Nanobody recognition of a Campylobacterota cytochrome c

The target, cytochrome c from Campylobacterota: MKKVFNITISTLLGLTLITTTLSADVTKGKKIYNQKLKAKCGISGKNFAIKHSQDEWEEIYDSGKLNDEIKKICHGSSIDEKSLPHIYDFAYENANDS

The starting nanobody (VHH), numbered sequentially along the chain shown, as is the target: QVQLVESGGGLVQAGGSLRLSCAASGITFSNYNMAWYRQDPGKQRALVARIFSDGSTYYDDSVKGRFTISRDNAKNTVHLQMNSLKPEDTAVYYCNAIIADTGEDYWGQGTQVTVSS

Predicted complex (target, then binder):
Amino acid sequence: MKKVFNITISTLLGLTLITTTLSADVTKGKKIYNQKLKAKCGISGKNFAIKHSQDEWEEIYDSGKLNDEIKKICHGSSIDEKSLPHIYDFAYENANDS
Amino acid sequence: QVQLVESGGGLVQAGGSLRLSCAASGITFSNYNMAWYRQDPGKQRALVARIFSDGSTYYDDSVKGRFTISRDNAKNTVHLQMNSLKPEDTAVYYCNAIIADTGEDYWGQGTQVTVSS
């Protein structure tokens, strides 16, 4: 009786934790965009992200060019290096082919 | 053809007010995010205030509480109400329009604001 109840609770908690952790990094990237880039870019995060496909964002990020691309899209604005992975995650997950 | 024409600049005493206006033509104004930038000699243009197509706003910290950006989509105008002006507000002010979905931008000719002490 007690062991069956514990297995059911652990399964539900496991599923809940998986779903909440999977969404956290995209939400963080969206918040950072809105706080640090949106005003100077003059476009929404959605309209920023759809500038490229997932493959294009990945190539830009892996080549170390993400701040250069941000400067291109956002009229010379850039962002700190600690924010770049989160902006990448947000742009990738909301790209024009996602 | 997108055209932006600024007006309302001039010379004013410190503590005074000015109202800048930007008339837009050749656009469907509701699709644009509008802004005012300033430019000091030898420097790049700096964002002062922005108003998005959904009505949300941004202000640079140096102007919060003194400047108000507003838009009239029916008249295709954007305004910057500049209160409690300081000598450091002296600059050329530019109207900026950004297509909300593409990010392509357009600029006016600029209007000079001069605040004397």

All structures and effects described here were predicted, and none comes from a binding measurement.

1. The first mutant combined Y to R at position 58, in the nanobody's CDR2, with A to S at position 100, in CDR3. The calculation strongly disfavored it, and the starting design remained the incumbent. Y58 had rested against target A39, and the backbone of A100 had hydrogen-bonded to target N47. The mutant could not be placed reliably on the target, and neither replacement could be blamed individually.

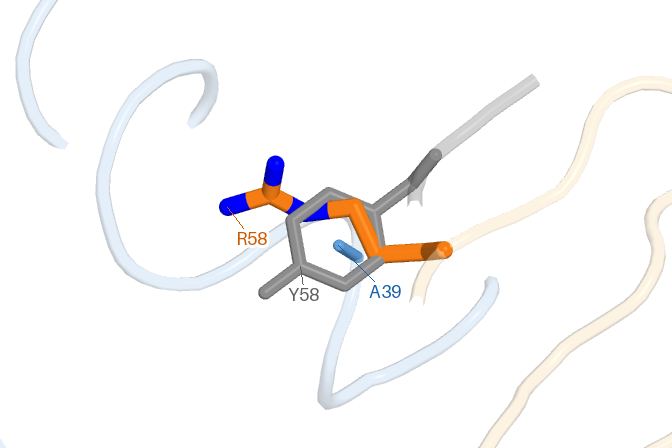
Y to R at position 58 beside target A39, with the old side chain gray, the new one orange and target residues blue. Here and below, any dashes link polar atoms that lie close in one sampled model; some don't hold up in repeat predictions, and the text doesn't count them.

2. N to Y at position 33, in CDR1, was paired with F to T at position 52, in CDR2. The modelled interaction became much weaker. N33 had hydrogen-bonded to the backbone of target G42, while F52 lay against target K38 and G42. No dependable binding mode remained, perhaps because a small polar group had become bulky, a broad ring had become small, or both.

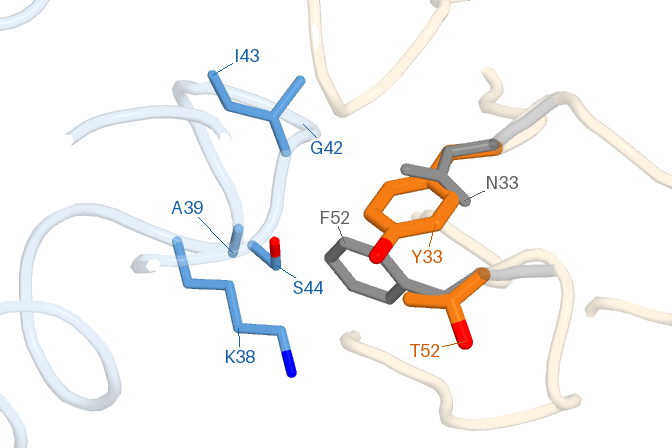
N to Y at position 33 and F to T at position 52, laid onto the earlier design's pose near target K38, A39, G42, I43 and S44.

3. S to T at position 53, in CDR2, ranked lower than the incumbent. Neither residue touched the target consistently. The backbone of binder D101 gained a hydrogen bond to target N47, but binder F52 lost contact with target G42, so any effect of the added methyl group was probably indirect.

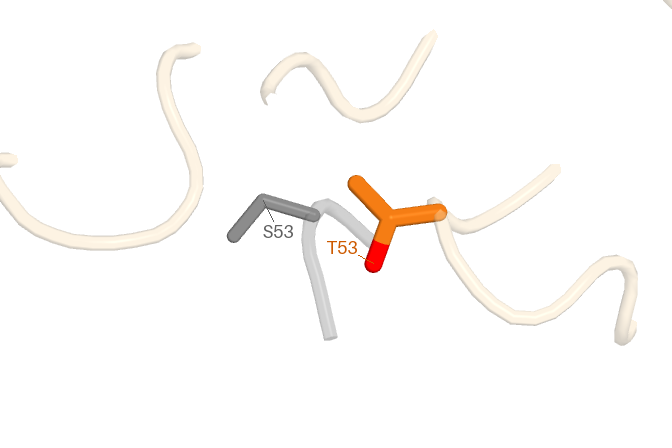
S to T at position 53, with no target residue close enough to be drawn.

4. G to L at position 103, in CDR3, was expected to reduce affinity sharply. The glycine backbone had hydrogen-bonded to target H75, whereas the leucine mutant had no well-defined placement. Glycine fits tight spaces and adopts backbone angles that other residues resist, and either property may have been needed here.

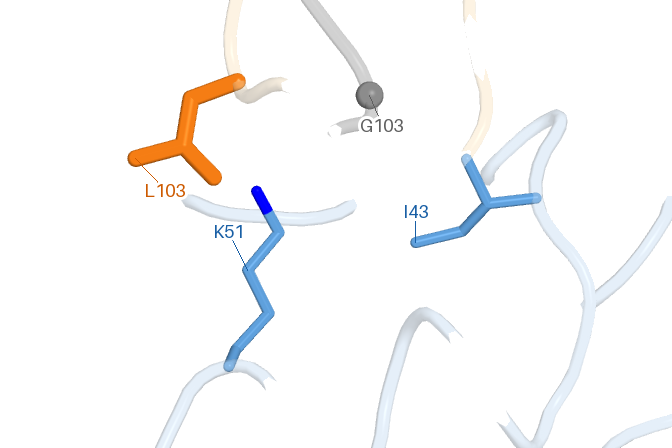
G to L at position 103, laid onto the earlier design's pose near target I43 and K51.

5. With D to S at position 101, in CDR3, the modelled interaction became stronger, and this mutant became the incumbent. Both residues only grazed target N47, so no new contact accounted for the gain. Removing a negative charge that had no evident partner may have helped.

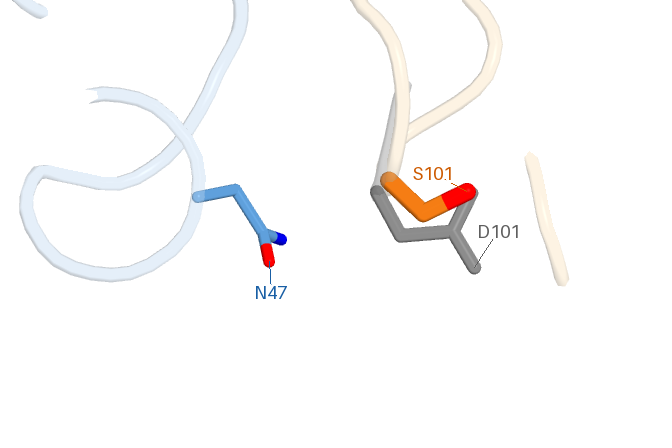
D to S at position 101 beside target N47.

6. Y to N at position 58 was disfavored by the calculation and was not kept. Asparagine still reached target A39, as tyrosine had. A small polar amide presumably covered the methyl group of this helical alanine less well than an aromatic ring did.

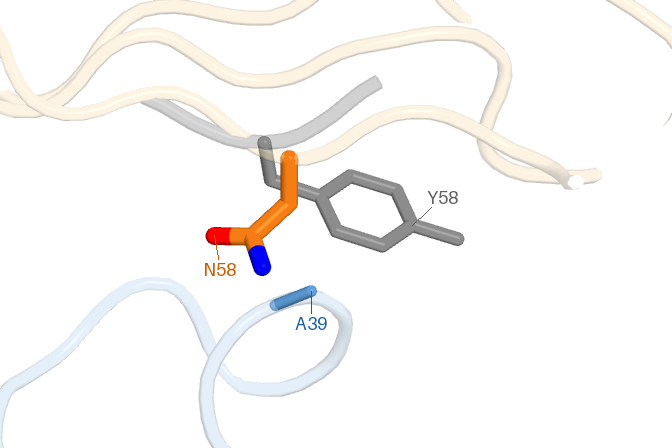
Y to N at position 58 beside target A39.

7. A mutant carrying Y to A at position 58 and G to F at position 103 ranked far below the incumbent. Its placement was uncertain, leaving no assurance of either the Y58 contact with target A39 or the G103 backbone bond to target H75. Either replacement could have sufficed, since both positions had already responded poorly to a single change.

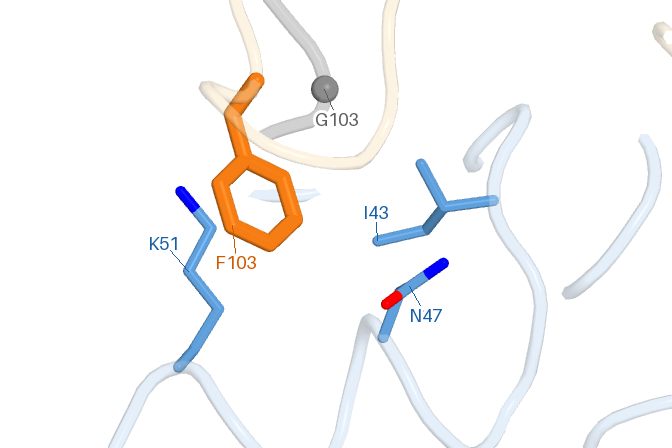
G to F at position 103 near target I43, N47 and K51.

8. F to L at position 52 weakened the modelled interaction. In the incumbent, the ring covered target K38, G42 and I43, but leucine met A39 instead. Binder L47 lost target A39, while binder Y37 reached target H75, and binder R50 and Y58 engaged target K40, the former by a hydrogen bond to its backbone. These additions apparently did not make up for a flat ring lying over the glycine.

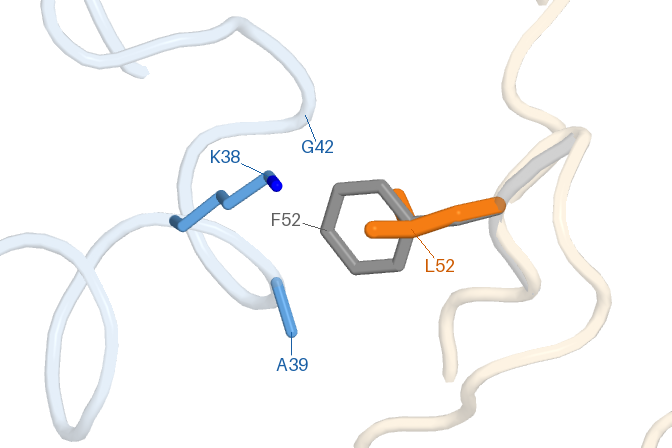
F to L at position 52 near target K38, A39 and G42, with the old binder laid onto the new pose.

9. Two CDR3 replacements, I to L at position 99 and G to Y at position 103, were together expected to lower affinity greatly. I99 had only brushed target I43, while G103 had supplied the backbone bond to target H75. No reliable complex emerged. The earlier leucine result made the loss of glycine the likelier cause, although position 99 was not tested alone.

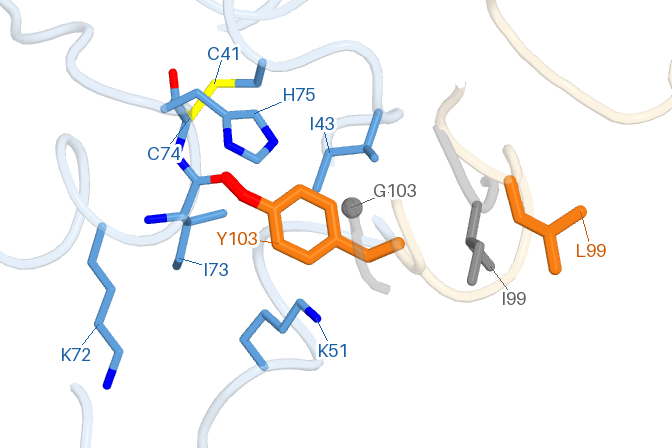
I to L at position 99 and G to Y at position 103 near target C41, I43, K51 and K72 through H75.

10. S to E at position 56, in CDR2, came with S to I at position 101. The pair was expected to enhance affinity, and both were carried forward in a new incumbent. Serine 56 had scarcely reached target K38, whereas the longer, negatively charged glutamate formed a salt bridge with it. I101 remained marginal to target N47. The bridge was the more obvious explanation, but the two contributions were not separated.

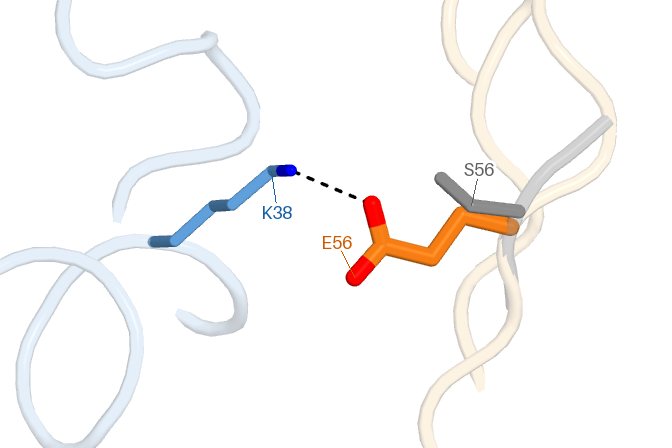
S to E at position 56 beside target K38.

11. The calculation heavily disfavored N to P at position 33. The asparagine's hydrogen bond to the backbone of target G42 gave way to an unresolved binding mode. Proline cannot donate a hydrogen bond and also constrains the chain, either of which could have unsettled the contact with this target loop.

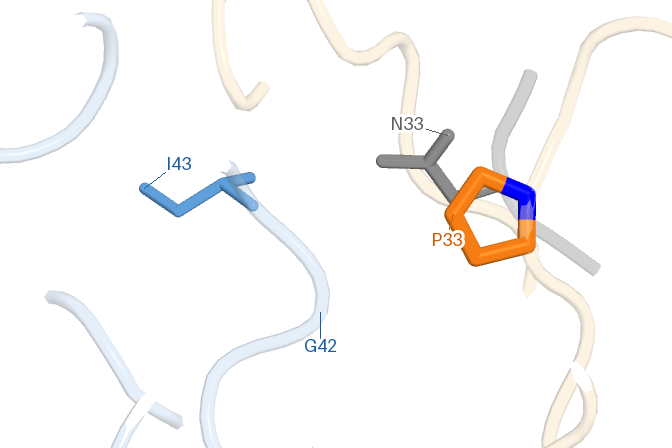
N to P at position 33 near target G42 and I43.

12. N to I at the same position also ranked far lower. Isoleucine is close to asparagine in size but offers no polar group to the backbone of target G42, and again the complex was poorly defined. Together with the proline result, this suggested that the small hydrogen-bonding amide itself mattered.

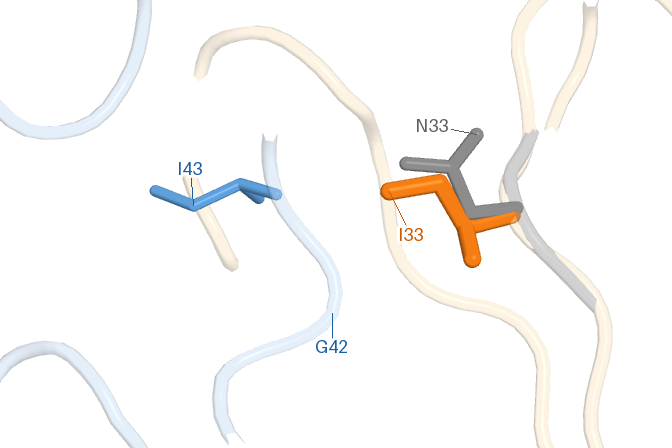
N to I at position 33, laid onto the earlier design's pose near target G42 and I43.

13. A to L at position 100 and I to L at position 101 made the modelled interaction much weaker. Both leucines hydrogen-bonded to target N47 through their backbones, a new bond for position 101, but the nanobody shifted. Binder F52 left target K38 and G42 for A39, which binder L47 lost. New contacts from binder Y37 to target H75 and binder R50 to the target K40 backbone evidently did not compensate. Added bulk at position 100 may have forced the move, though this was not isolated.

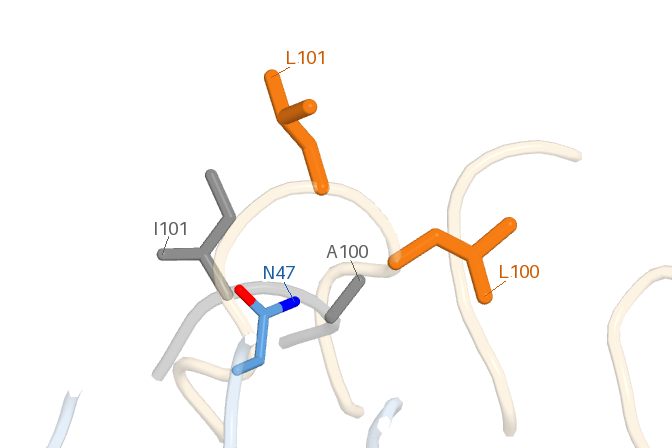
A to L at position 100 and I to L at position 101 beside target N47.

14. E to V at position 104, in CDR3, was favored by the calculation and passed into the next incumbent. Neither residue made a persistent contact with the target, so the contacts left the gain unexplained. Valine may have steadied the loop, or shedding an unpaired charge may have helped.

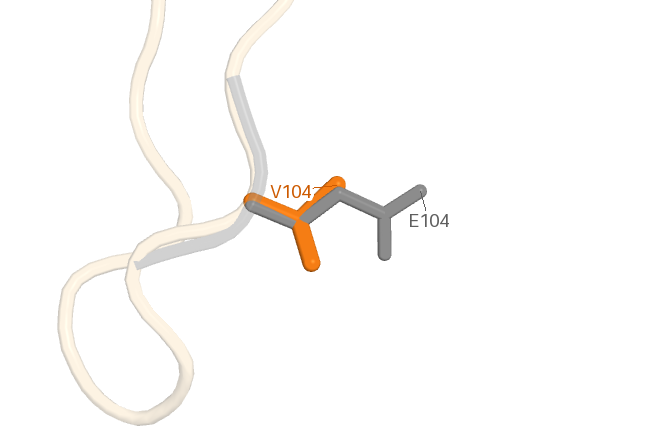
E to V at position 104, with no target residue close enough to be drawn.

15. Combining F to Y at position 52 with I to V at position 99 was expected to reduce affinity substantially. Tyrosine stayed against target K38 and gained a hydrogen bond to its backbone, but gave up target G42 and I43. Binder L47 also lost target K40, while position 99 still just grazed target I43. The hydroxyl may have drawn the ring off the target loop, although a contribution from valine could not be excluded.

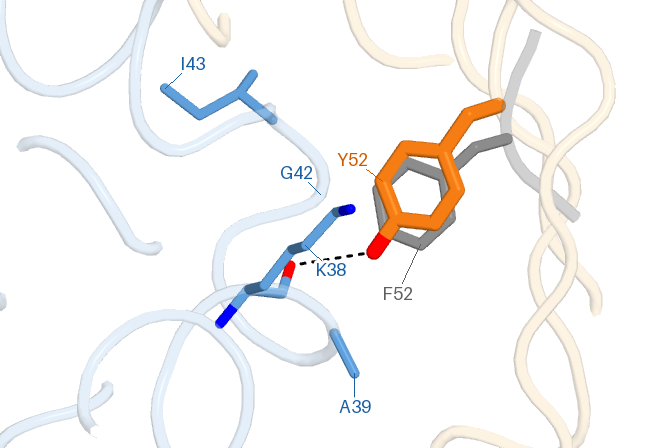
F to Y at position 52 near target K38, A39, G42 and I43.

16. S to T at position 53, now made in the newer incumbent, left the ranking essentially unchanged and was not adopted. As before, neither residue had a consistent target partner. The earlier penalty therefore seemed to depend on the surrounding sequence.

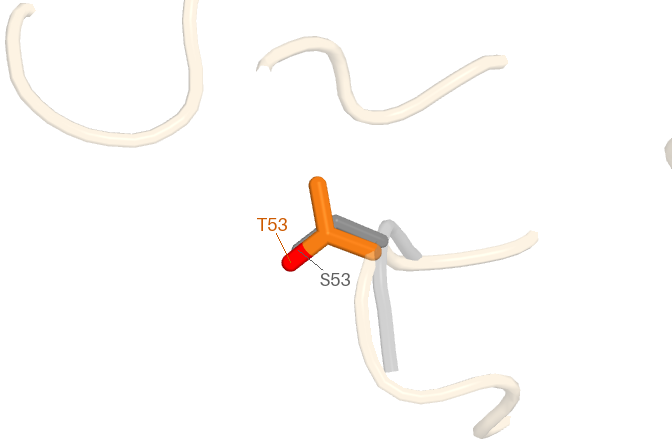
S to T at position 53, with no target residue near enough to appear.

17. R to F at position 50, in CDR2, greatly weakened the modelled interaction. Arginine had hydrogen-bonded to the backbone of target A39 while lying against target G42, and without it no trustworthy arrangement was found. A rigid ring with no hydrogen-bond donor probably could not fill both roles.

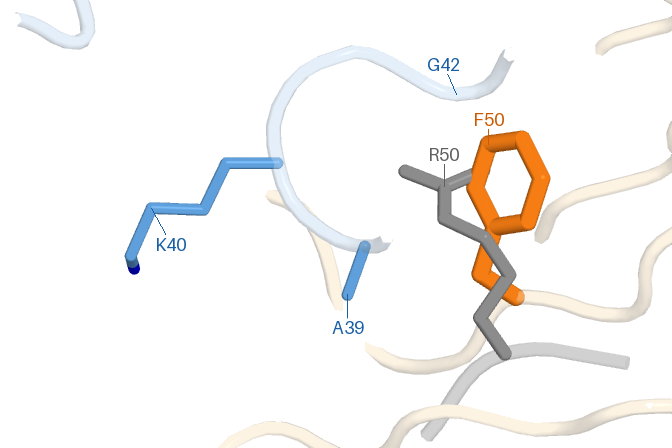
R to F at position 50 near target A39, K40 and G42.

18. Y to F at position 58, together with I to R at position 101, ranked about level with the incumbent, which was retained. Phenylalanine preserved the contact with target A39, and arginine only skimmed target N47 and I50. Unless opposing effects cancelled, the tyrosine hydroxyl was dispensable and position 101 could accept a long, charged side chain.

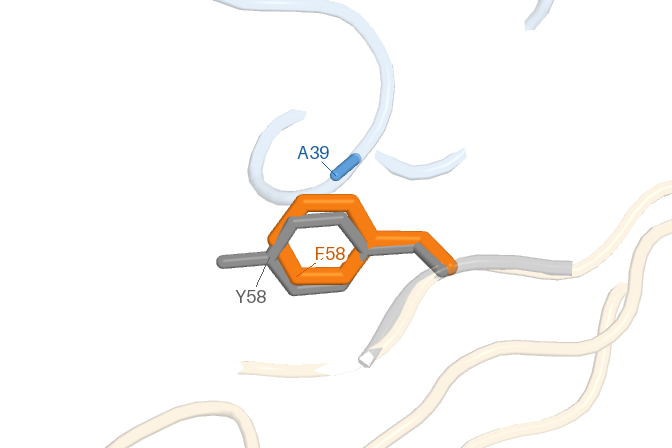
Y to F at position 58 beside target A39.

19. For T to I at position 102, in CDR3, the calculation gave a far lower ranking. The backbone hydrogen bond to target K51 survived, so the contacts did not explain the loss. Both side chains are branched near the backbone, which suggested that threonine's hydroxyl or smaller size was important.

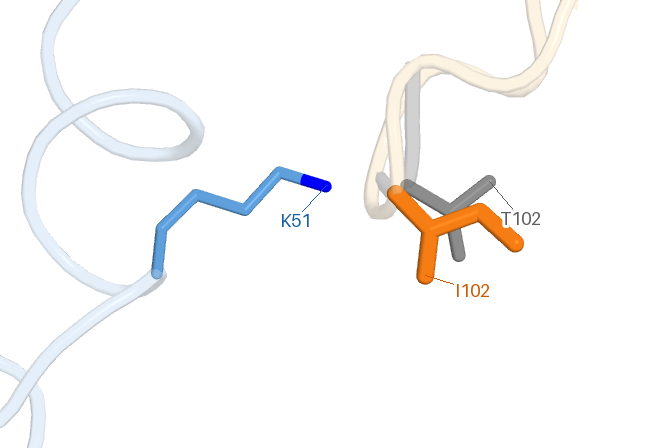
T to I at position 102 beside target K51.

The best design overall was mutant 14, which ranked far above the start and had a confidently predicted interface. Its net replacements were S to E at position 56, D to I at position 101 and E to V at position 104.

Its sequence: QVQLVESGGGLVQAGGSLRLSCAASGITFSNYNMAWYRQDPGKQRALVARIFSDGETYYDDSVKGRFTISRDNAKNTVHLQMNSLKPEDTAVYYCNAIIAITGVDYWGQGTQVTVSS

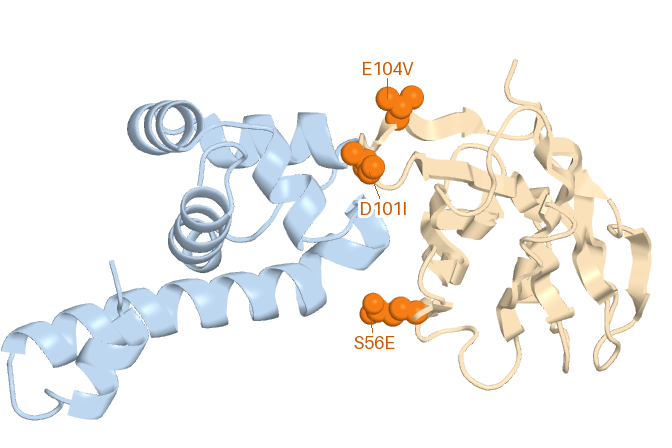
The whole final complex, with the target pale blue, the binder pale orange and the side chains that differ from the start as orange spheres.

The predictions favored a binder that combined backbone hydrogen bonds with close packing over target residues K38 to I43. This meant a small amide at binder position 33 for the G42 backbone, arginine at 50 for the A39 backbone, and phenylalanine at 52 across K38, G42 and I43. An aromatic ring at 58 suited target A39, and glutamate at 56, though never tested alone, paired with target K38. Framework L47 against target A39 and K40, and I98 against target G42, completed this patch but were never varied.

In CDR3, the favored designs kept A100, T102 and G103, whose backbones bonded to target N47, K51 and H75 respectively, with binder D105 also resting against H75. Positions 101 and 104 offered room for change, and both did better without their acidic side chains. The calculations argued against bulk at 103 and possibly 100, against nonpolar replacements at 33, 50 and 102, and against new contacts gained at the cost of the F52 ring's hold on target G42.